A phenylalanine sits on one strand of this target, its ring in the middle of the surface that the starting binder covers. The target is a Rhodobacterales protein annotated as a Tat (twin-arginine translocation) pathway signal sequence, possibly just one domain of it. The binder is a helical minibinder of 83 residues. All structures and binding effects here are computed predictions, not experimental measurements.

Target sequence: MPRFRFAFLAVPLVLSAQIACAQQSDTGGHIAVELNAAESSAEACTLSFMITNGMKTPVDKLVYEVALFDKAGQVSRLTLFDFGTLPPERPRVRQFAVPQISCDDLGRVLFNGASTCEGDGIAPDACETGLRPSSRADIEVLG

Starting binder: GMTLEEIIEEFERFAREHLLSYEELEELLRELRERGLDAKAIDAYERFLEDGYSSTPPDQRERFLRRFQKILLVYLRMRRLRQ

Folding the sequences together gives this model.
């Protein structure tokens, strides 16, 4: 019999710790991040995002780790996108110029986790679990 | 043995709920190579795993592995485009 080469940890762990995840945190809304445009210049690919804090409280500082993949699937950049302060429910536009890359060379954009997610009453994981990525450009955005 | 597609599907299923260890990710990359997945890409991901893990402080290695696992999932999805 072929063995599975993945170690199946017996996951005996009942989700009893999940009750702590049900503690009051403001995760009732989403953080919607839409790649609205991708524009190449001679020196950079500029990615324009529309971001909406769908939570009821402000996010005082939001920084995501972002992986940029080329069309072959290689990571060409791993960087931080600082979205700054996000008032509740107000869409904001944030732009990031990625130097020495043409937008035609990008295959995917991955929001790979929140490096910073700060705000009064915001659980530390809220920006990661509430992330809803989308794209209007030819580059798919994942998270 | 499992086909390439079966390995990718099993990894995707497992990764939704669980984090693979360094050794399990290393083994996954070896299995993907053996099934003929893009050898240059796999070589790059093997180096990324090894260099990233060894240069990450021990108390942050679990976070590194989680981030690496997510990146690898995206790569595999990009390679498994359905007709």

That phenylalanine is the target's Phe69. The binder's fourth helix lies across it and the neighbouring strand residues, including Leu110 and Asn112, while the third helix reaches the target's Gly73 loop. Every mutation is made in the binder, and each variant is compared with the reference, the best design up to that point.

Problem: The binder's Arg77, on the fourth helix, has no lasting contact with the target. Does R77E improve binding, or is it a liability?

Solution: It is predicted to improve binding, and R77E joins the reference. Glu77 forms a salt bridge with the target's Arg108. The likely benefit is that an opposite charge now faces that arginine in place of a like one.

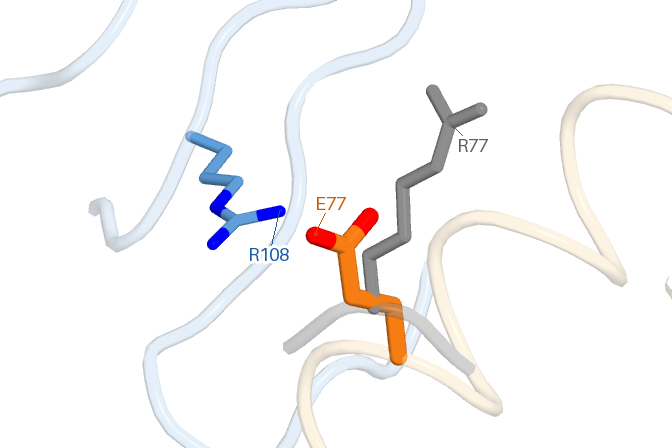
R77E beside the target's Arg108, with the old side chain gray, the new one orange and target residues blue. In every panel, a dashed line is a polar contact in that particular model; the description keeps to bonds found in a majority of the models.

Problem: The binder's Arg67, on the fourth helix, forms salt bridges with the target's Glu65 and Glu128, hydrogen-bonds to the backbone of Asn112 and Ala114, and rests against Asn112 and Gly113. Is R67W a gain, a loss or neutral?

Solution: A large predicted loss, so Arg67 stays. The variant cannot be placed reliably on the target. Tryptophan presumably fails because its rigid, uncharged ring cannot reproduce that polar network.

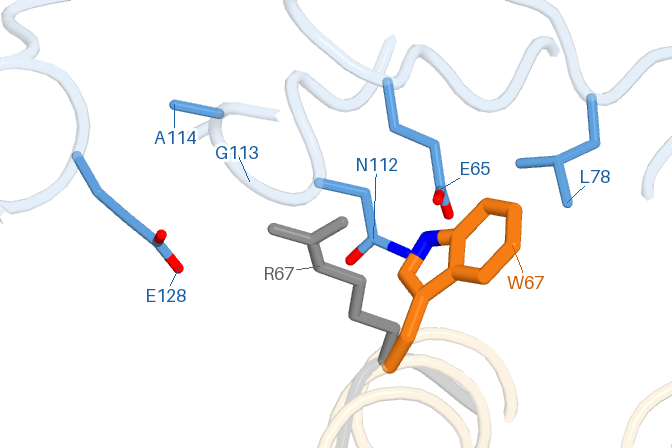
R67W laid onto the earlier pose, near the target's Glu65, Asn112, Ala114 and Glu128.

Problem: One turn earlier, the binder's Arg63 hydrogen-bonds to the backbone of the target's Ala114. How should R63M rank against the reference?

Solution: About level in predicted binding, and it is not kept. Met63 makes no persistent contact, while the binder's Arg82 gains a hydrogen bond to the target's Lys71 backbone. The original bond seems dispensable.

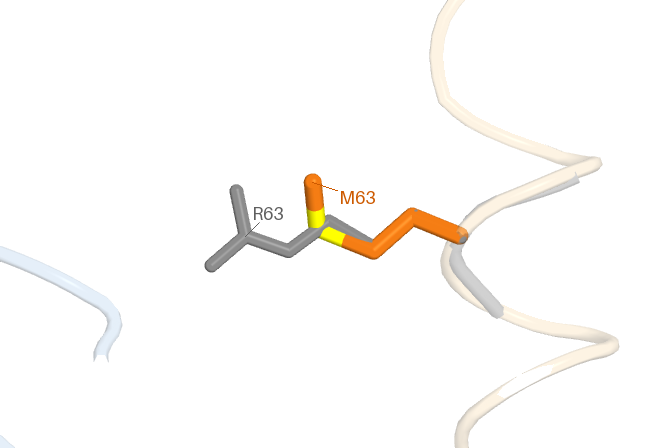
R63M, with no target residue close enough to be drawn.

Problem: The binder's Phe48, on the third helix, leans against the target's Leu78. Which label fits F48Y: beneficial, detrimental or neutral?

Solution: Neutral, by prediction, so Phe48 remains. Tyrosine keeps the Leu78 contact, though the binder's Ile71 loses touch with the target's Asn112. The shared ring probably does the work, with the hydroxyl adding little.

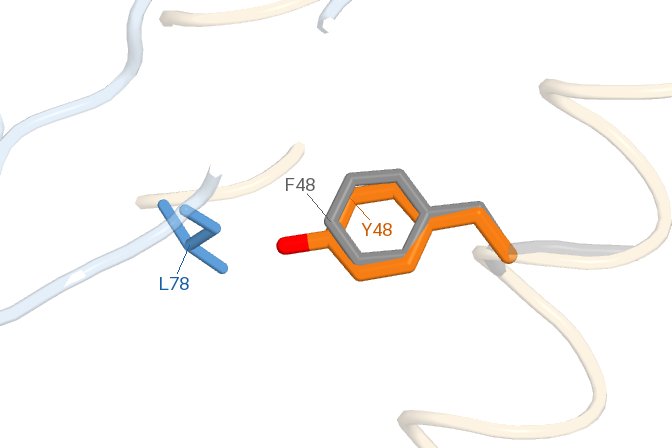
F48Y next to the target's Leu78.

Problem: The binder's Met78, on the fourth helix, nestles among the target's Phe69, Lys71, Gly73, Gly107 and Arg108. If the reference acquires M78Q, which way does binding move?

Solution: Downward, the prediction says, and Met78 stays. Glutamine hydrogen-bonds to the target's Lys71 backbone and still touches Gly73 and Arg108, but gives up Phe69 and Gly107. The new bond apparently does not repay the lost packing.

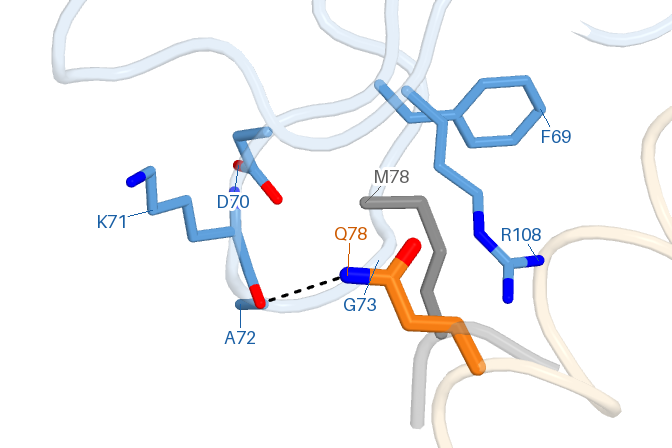
M78Q among the target's Phe69, Lys71, Gly73 and Arg108.

Problem: The binder's Ile71, in the fourth helix, fits against the target's Ala67, Phe69 and Asn112. Does I71L help binding, or hurt it?

Solution: It is predicted to hurt badly and is dropped. No dependable binding arrangement emerges. Leucine matches isoleucine in size and oiliness but branches farther from the backbone, which suggests that this spot selects for shape.

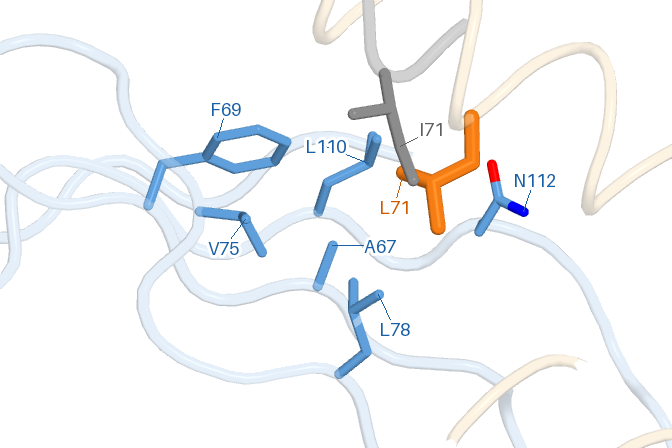
I71L near the target's Ala67, Phe69 and Asn112.

Problem: Binder Ile71 still meets the target's Ala67, Phe69 and Asn112. Does I71Y count as a gain, a loss or neutral?

Solution: A heavy predicted loss, and the reference is unchanged. The binder's position is again uncertain. A tyrosine ring is probably too bulky for the space that isoleucine fills.

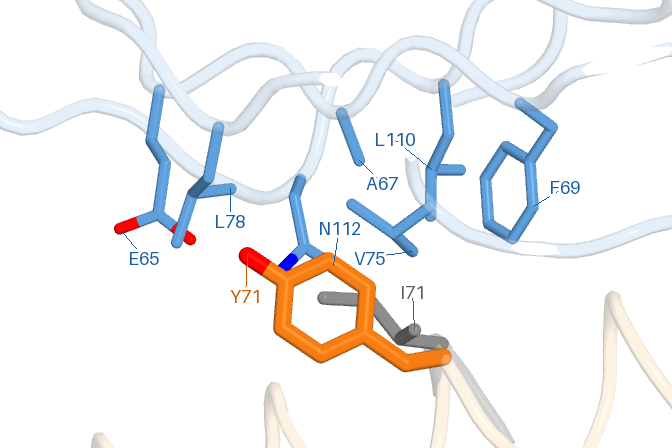
I71Y laid onto the earlier pose, near the target's Ala67, Phe69 and Asn112.

Problem: Binder Met78 touches the target's Phe69, Lys71, Gly73, Gly107 and Arg108. Where should M78H rank against the reference?

Solution: Roughly level in the prediction, so methionine is retained. Histidine leaves Phe69, hydrogen-bonds to the target's Lys71 and Ala72 backbone, and lies against Ala72 and Gly73. Elsewhere, the binder's Lys70 and Ile71 gain contacts, while Glu77 loses its salt bridge and Arg82 a packing contact. A closer fit to the loop may compensate here as it does not with glutamine.

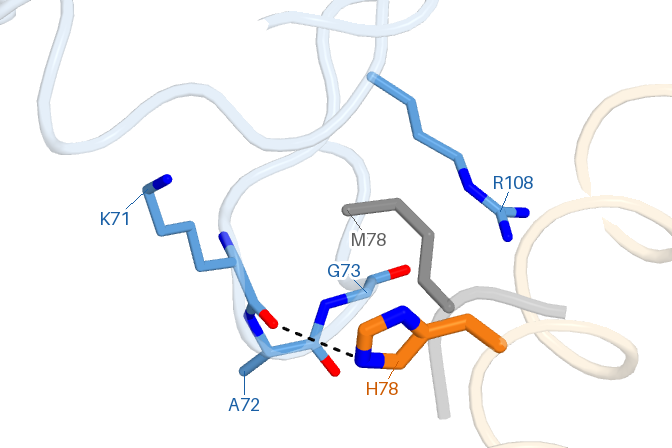
M78H beside the target's Lys71, Ala72, Gly73 and Arg108.

Problem: The binder's Leu81, near the end of the fourth helix, only grazes the target's Arg108. Is L81V beneficial, detrimental or neutral?

Solution: Predicted neutral, and not adopted. Valine brushes Arg108 just as lightly. Neither hydrocarbon side chain seems to offer much to this charged neighbour.

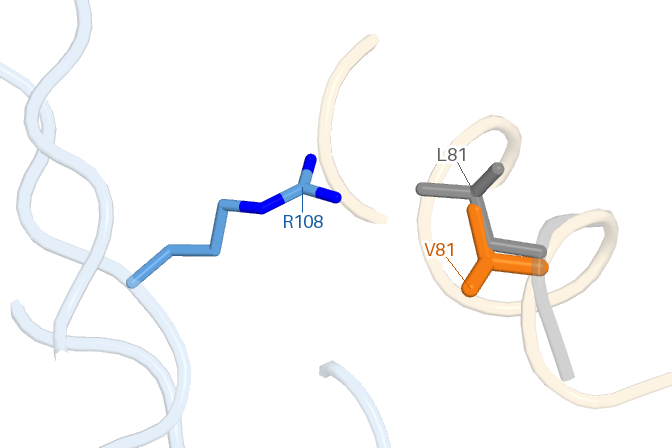
L81V near the target's Arg108.

Problem: The binder's Ala44, on the third helix, makes faint contact with the target's Gln74. If the reference takes on A44H, where does binding go?

Solution: Upward, as modelled, and A44H is carried forward. His44 settles against Gln74 and hydrogen-bonds to the target's Val75 backbone. The binder's Phe48 also reaches Val75, while Arg63 loses its hydrogen bond. The larger, polar ring likely spans a gap that alanine leaves open.

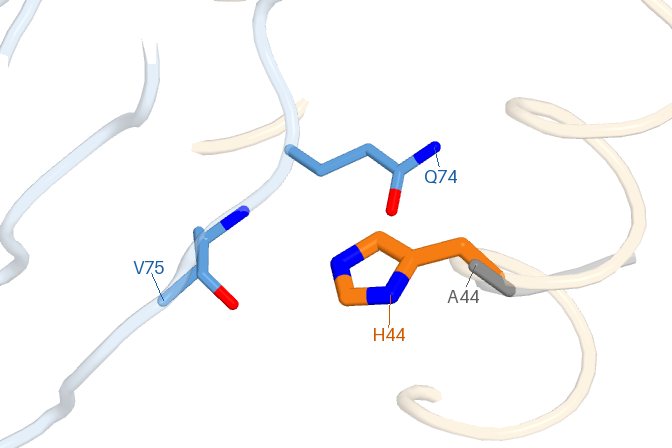
A44H beside the target's Gln74 and Val75.

Problem: The binder's Lys70, on the fourth helix, lies against the target's Leu110. Is K70L an improvement or a liability?

Solution: A serious predicted liability, so Lys70 stays. Leucine touches both Leu110 and Asn112, yet the binder's Phe48 loses the target's Val75, and its Arg67 loses a hydrogen bond to the Asn112 backbone. Added hydrophobic contact apparently cannot replace what lysine supplies.

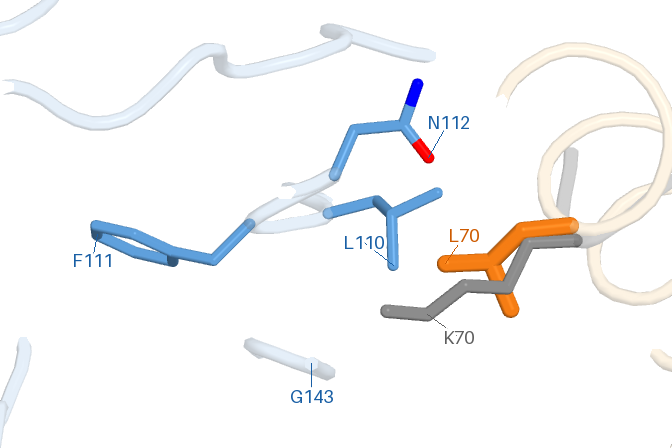
K70L near the target's Leu110, Phe111 and Asn112.

Problem: The binder's Glu24, on the second helix, skims Arg5 near the target's N-terminus. Would you call E24D a gain, a loss or neutral?

Solution: Neutral in the computation, and it is set aside. Asp24 skims the target's Phe6 instead, and the binder's Glu31 loses contact with Phe4. Shortening a peripheral side chain while keeping its charge probably matters little.

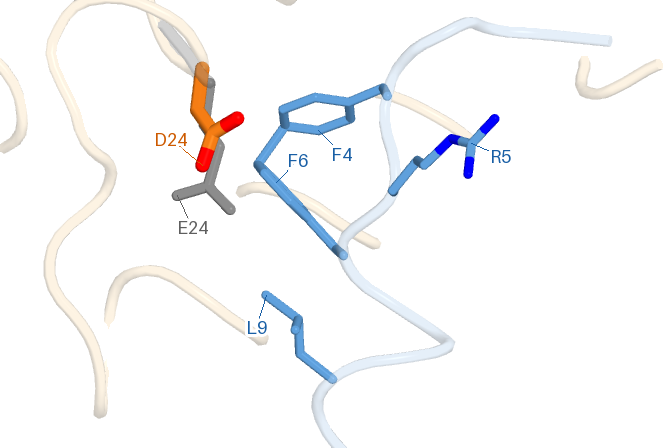
E24D near the target's Phe4, Arg5 and Phe6.

Problem: With His44 now in the binder, Ile71 still contacts the target's Ala67, Phe69 and Asn112. How should I71Y rank against this reference?

Solution: Far below it in predicted binding, so isoleucine remains. Tyr71 touches the target's Ala67, Phe69 and Val75, but the binder shifts. Its Asp38 gains a hydrogen bond to the target's Gln74, His44 no longer rests on that residue, and contacts with the target's Phe6 disappear. The ring seems to fit only by displacing the binder.

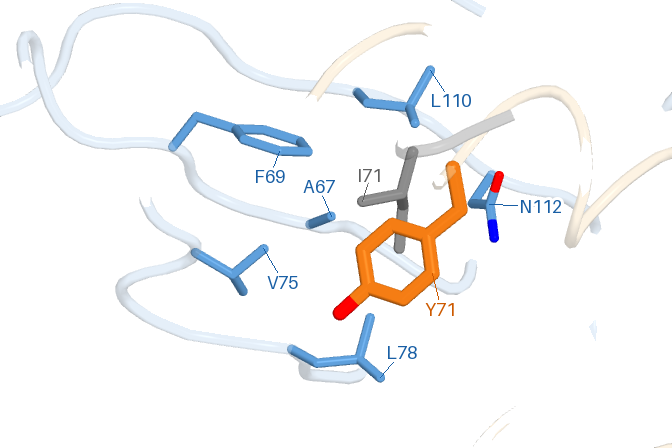
I71Y among the target's Ala67, Phe69, Val75 and Asn112.

Problem: The binder's Glu27, on the second helix, rests against the target's Arg3. Which describes E27N: beneficial, detrimental or neutral?

Solution: Neutral, as predicted, and Glu27 is kept. Asn27 has no stable partner, and other binder contacts with the target's Phe4 and Phe6 also vanish. The target's N-terminal segment therefore appears to contribute little.

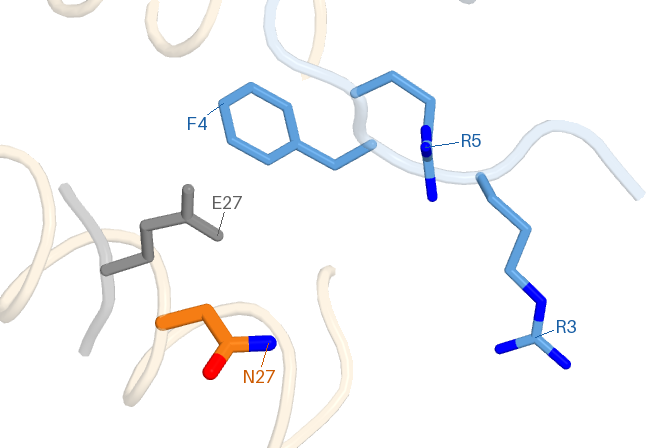
E27N near the target's Arg3, Phe4 and Arg5.

Problem: The binder's His18, in the loop after the first helix, has no consistent target contact. With H18G added, which way does binding move?

Solution: Upward in the prediction, and H18G enters the reference. Glycine makes no lasting contact either, and the binder loses both its contacts with the target's Phe6 and the Glu77 salt bridge. The contacts do not explain this gain, although glycine might ease the binder's own turn.

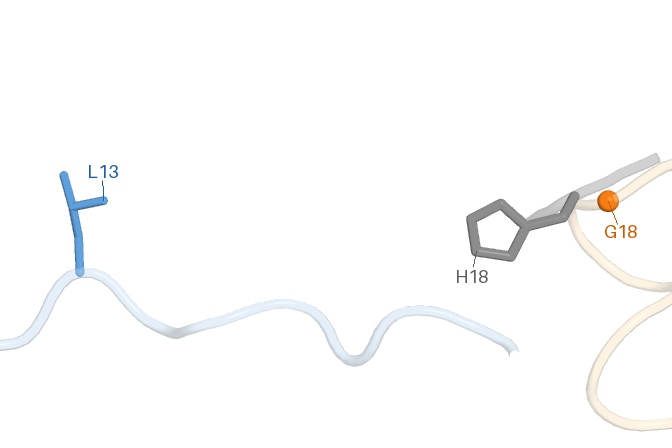
H18G with the target's Leu13.

Problem: In this reference, binder Lys70 only lightly touches the target's Leu110, Phe111 and Asn112. Does K70D improve binding, or weaken it?

Solution: It is predicted to weaken binding sharply and is discarded. Aspartate brushes Leu110 and Asn112. At the target's Val75, the binder's Tyr45 gains a backbone hydrogen bond and His44 loses its packing. Losing the positive charge may be costly with the target's Glu128 nearby.

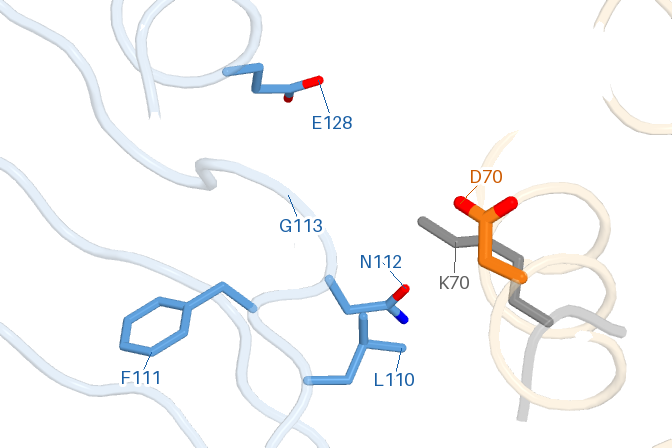
K70D near the target's Leu110, Asn112 and Glu128.

Problem: Binder Lys70 keeps those light contacts with the target's Leu110, Phe111 and Asn112. Is K70F a gain, a loss or neutral?

Solution: A large predicted loss, so lysine remains. Phenylalanine just grazes Leu110 and Asn112. The binder's Tyr45 gains contacts and Glu77 regains its salt bridge, but His44, Arg67 and Ile71 each lose an interaction. Leucine, aspartate and phenylalanine all lack lysine's positive charge and flexible reach, a plausible common cause that its sparse contacts cannot confirm.

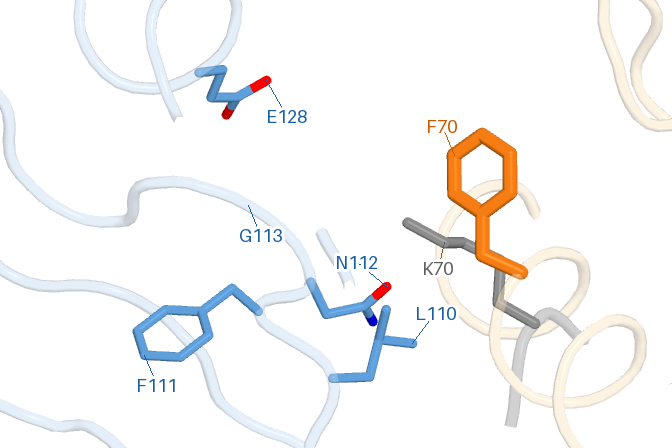
K70F near the target's Leu110, Phe111, Asn112 and Glu128.

Problem: Binder Leu81 still makes only glancing contact with the target's Arg108. How should L81E rank against the reference?

Solution: Above it in predicted binding, and L81E is kept. The binder shifts, and both Glu81 and Glu77 form salt bridges with Arg108. That attraction, which valine cannot offer, likely outweighs the closeness of Glu81 to the target's like-charged Glu140.

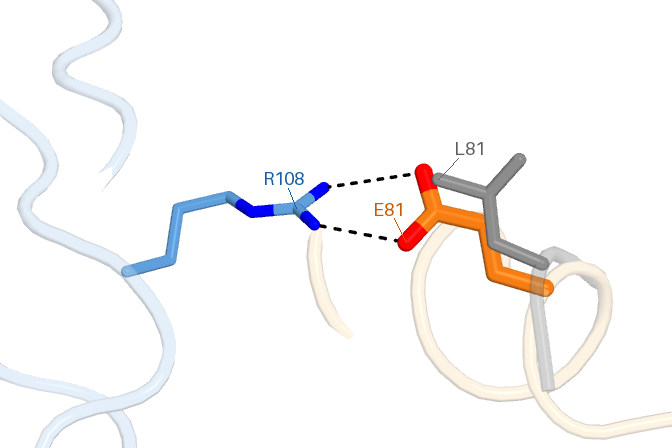
L81E beside the target's Arg108.

The best design overall carries H18G, A44H, R77E and L81E. It ranks far above the start in predicted binding, and its interface is modelled with confidence.

Final binder: GMTLEEIIEEFERFAREGLLSYEELEELLRELRERGLDAKAIDHYERFLEDGYSSTPPDQRERFLRRFQKILLVYLEMRRERQ

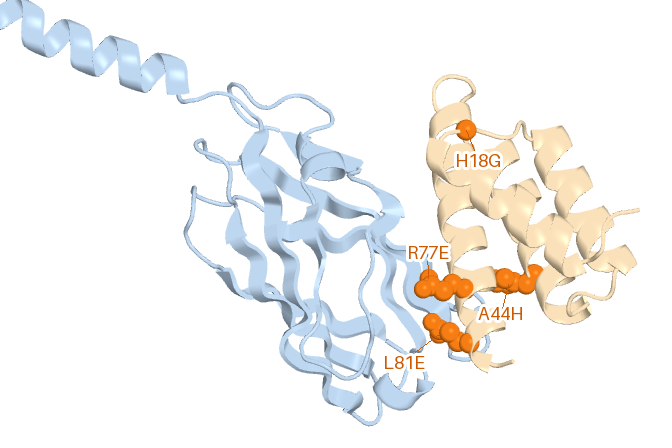
The final complex, with the target pale blue, the binder pale orange and the side chains that differ from the start as orange spheres.

The predictions favor a binder whose fourth helix covers the target's Phe69 with closely fitting nonpolar side chains. That means isoleucine at binder position 71, valine at 74 (never varied here) and methionine at 78, where histidine does about as well. At one end of this patch they favor the binder's Arg67, paired with the target's Glu65 and Glu128, with Lys70 close by. At the other they favor glutamates at 77 and 81, facing the target's Arg108. On the third helix, His44 suits the target's Gln74 and Val75, supported by Tyr45 and an aromatic ring at 48. Glycine is preferred at binder position 18 for reasons that remain unclear.

The predictions argue against tryptophan at binder position 67, leucine or tyrosine at 71, glutamine at 78, and hydrophobic or acidic replacements for Lys70. They show little reward for holding on to the target's N-terminal segment.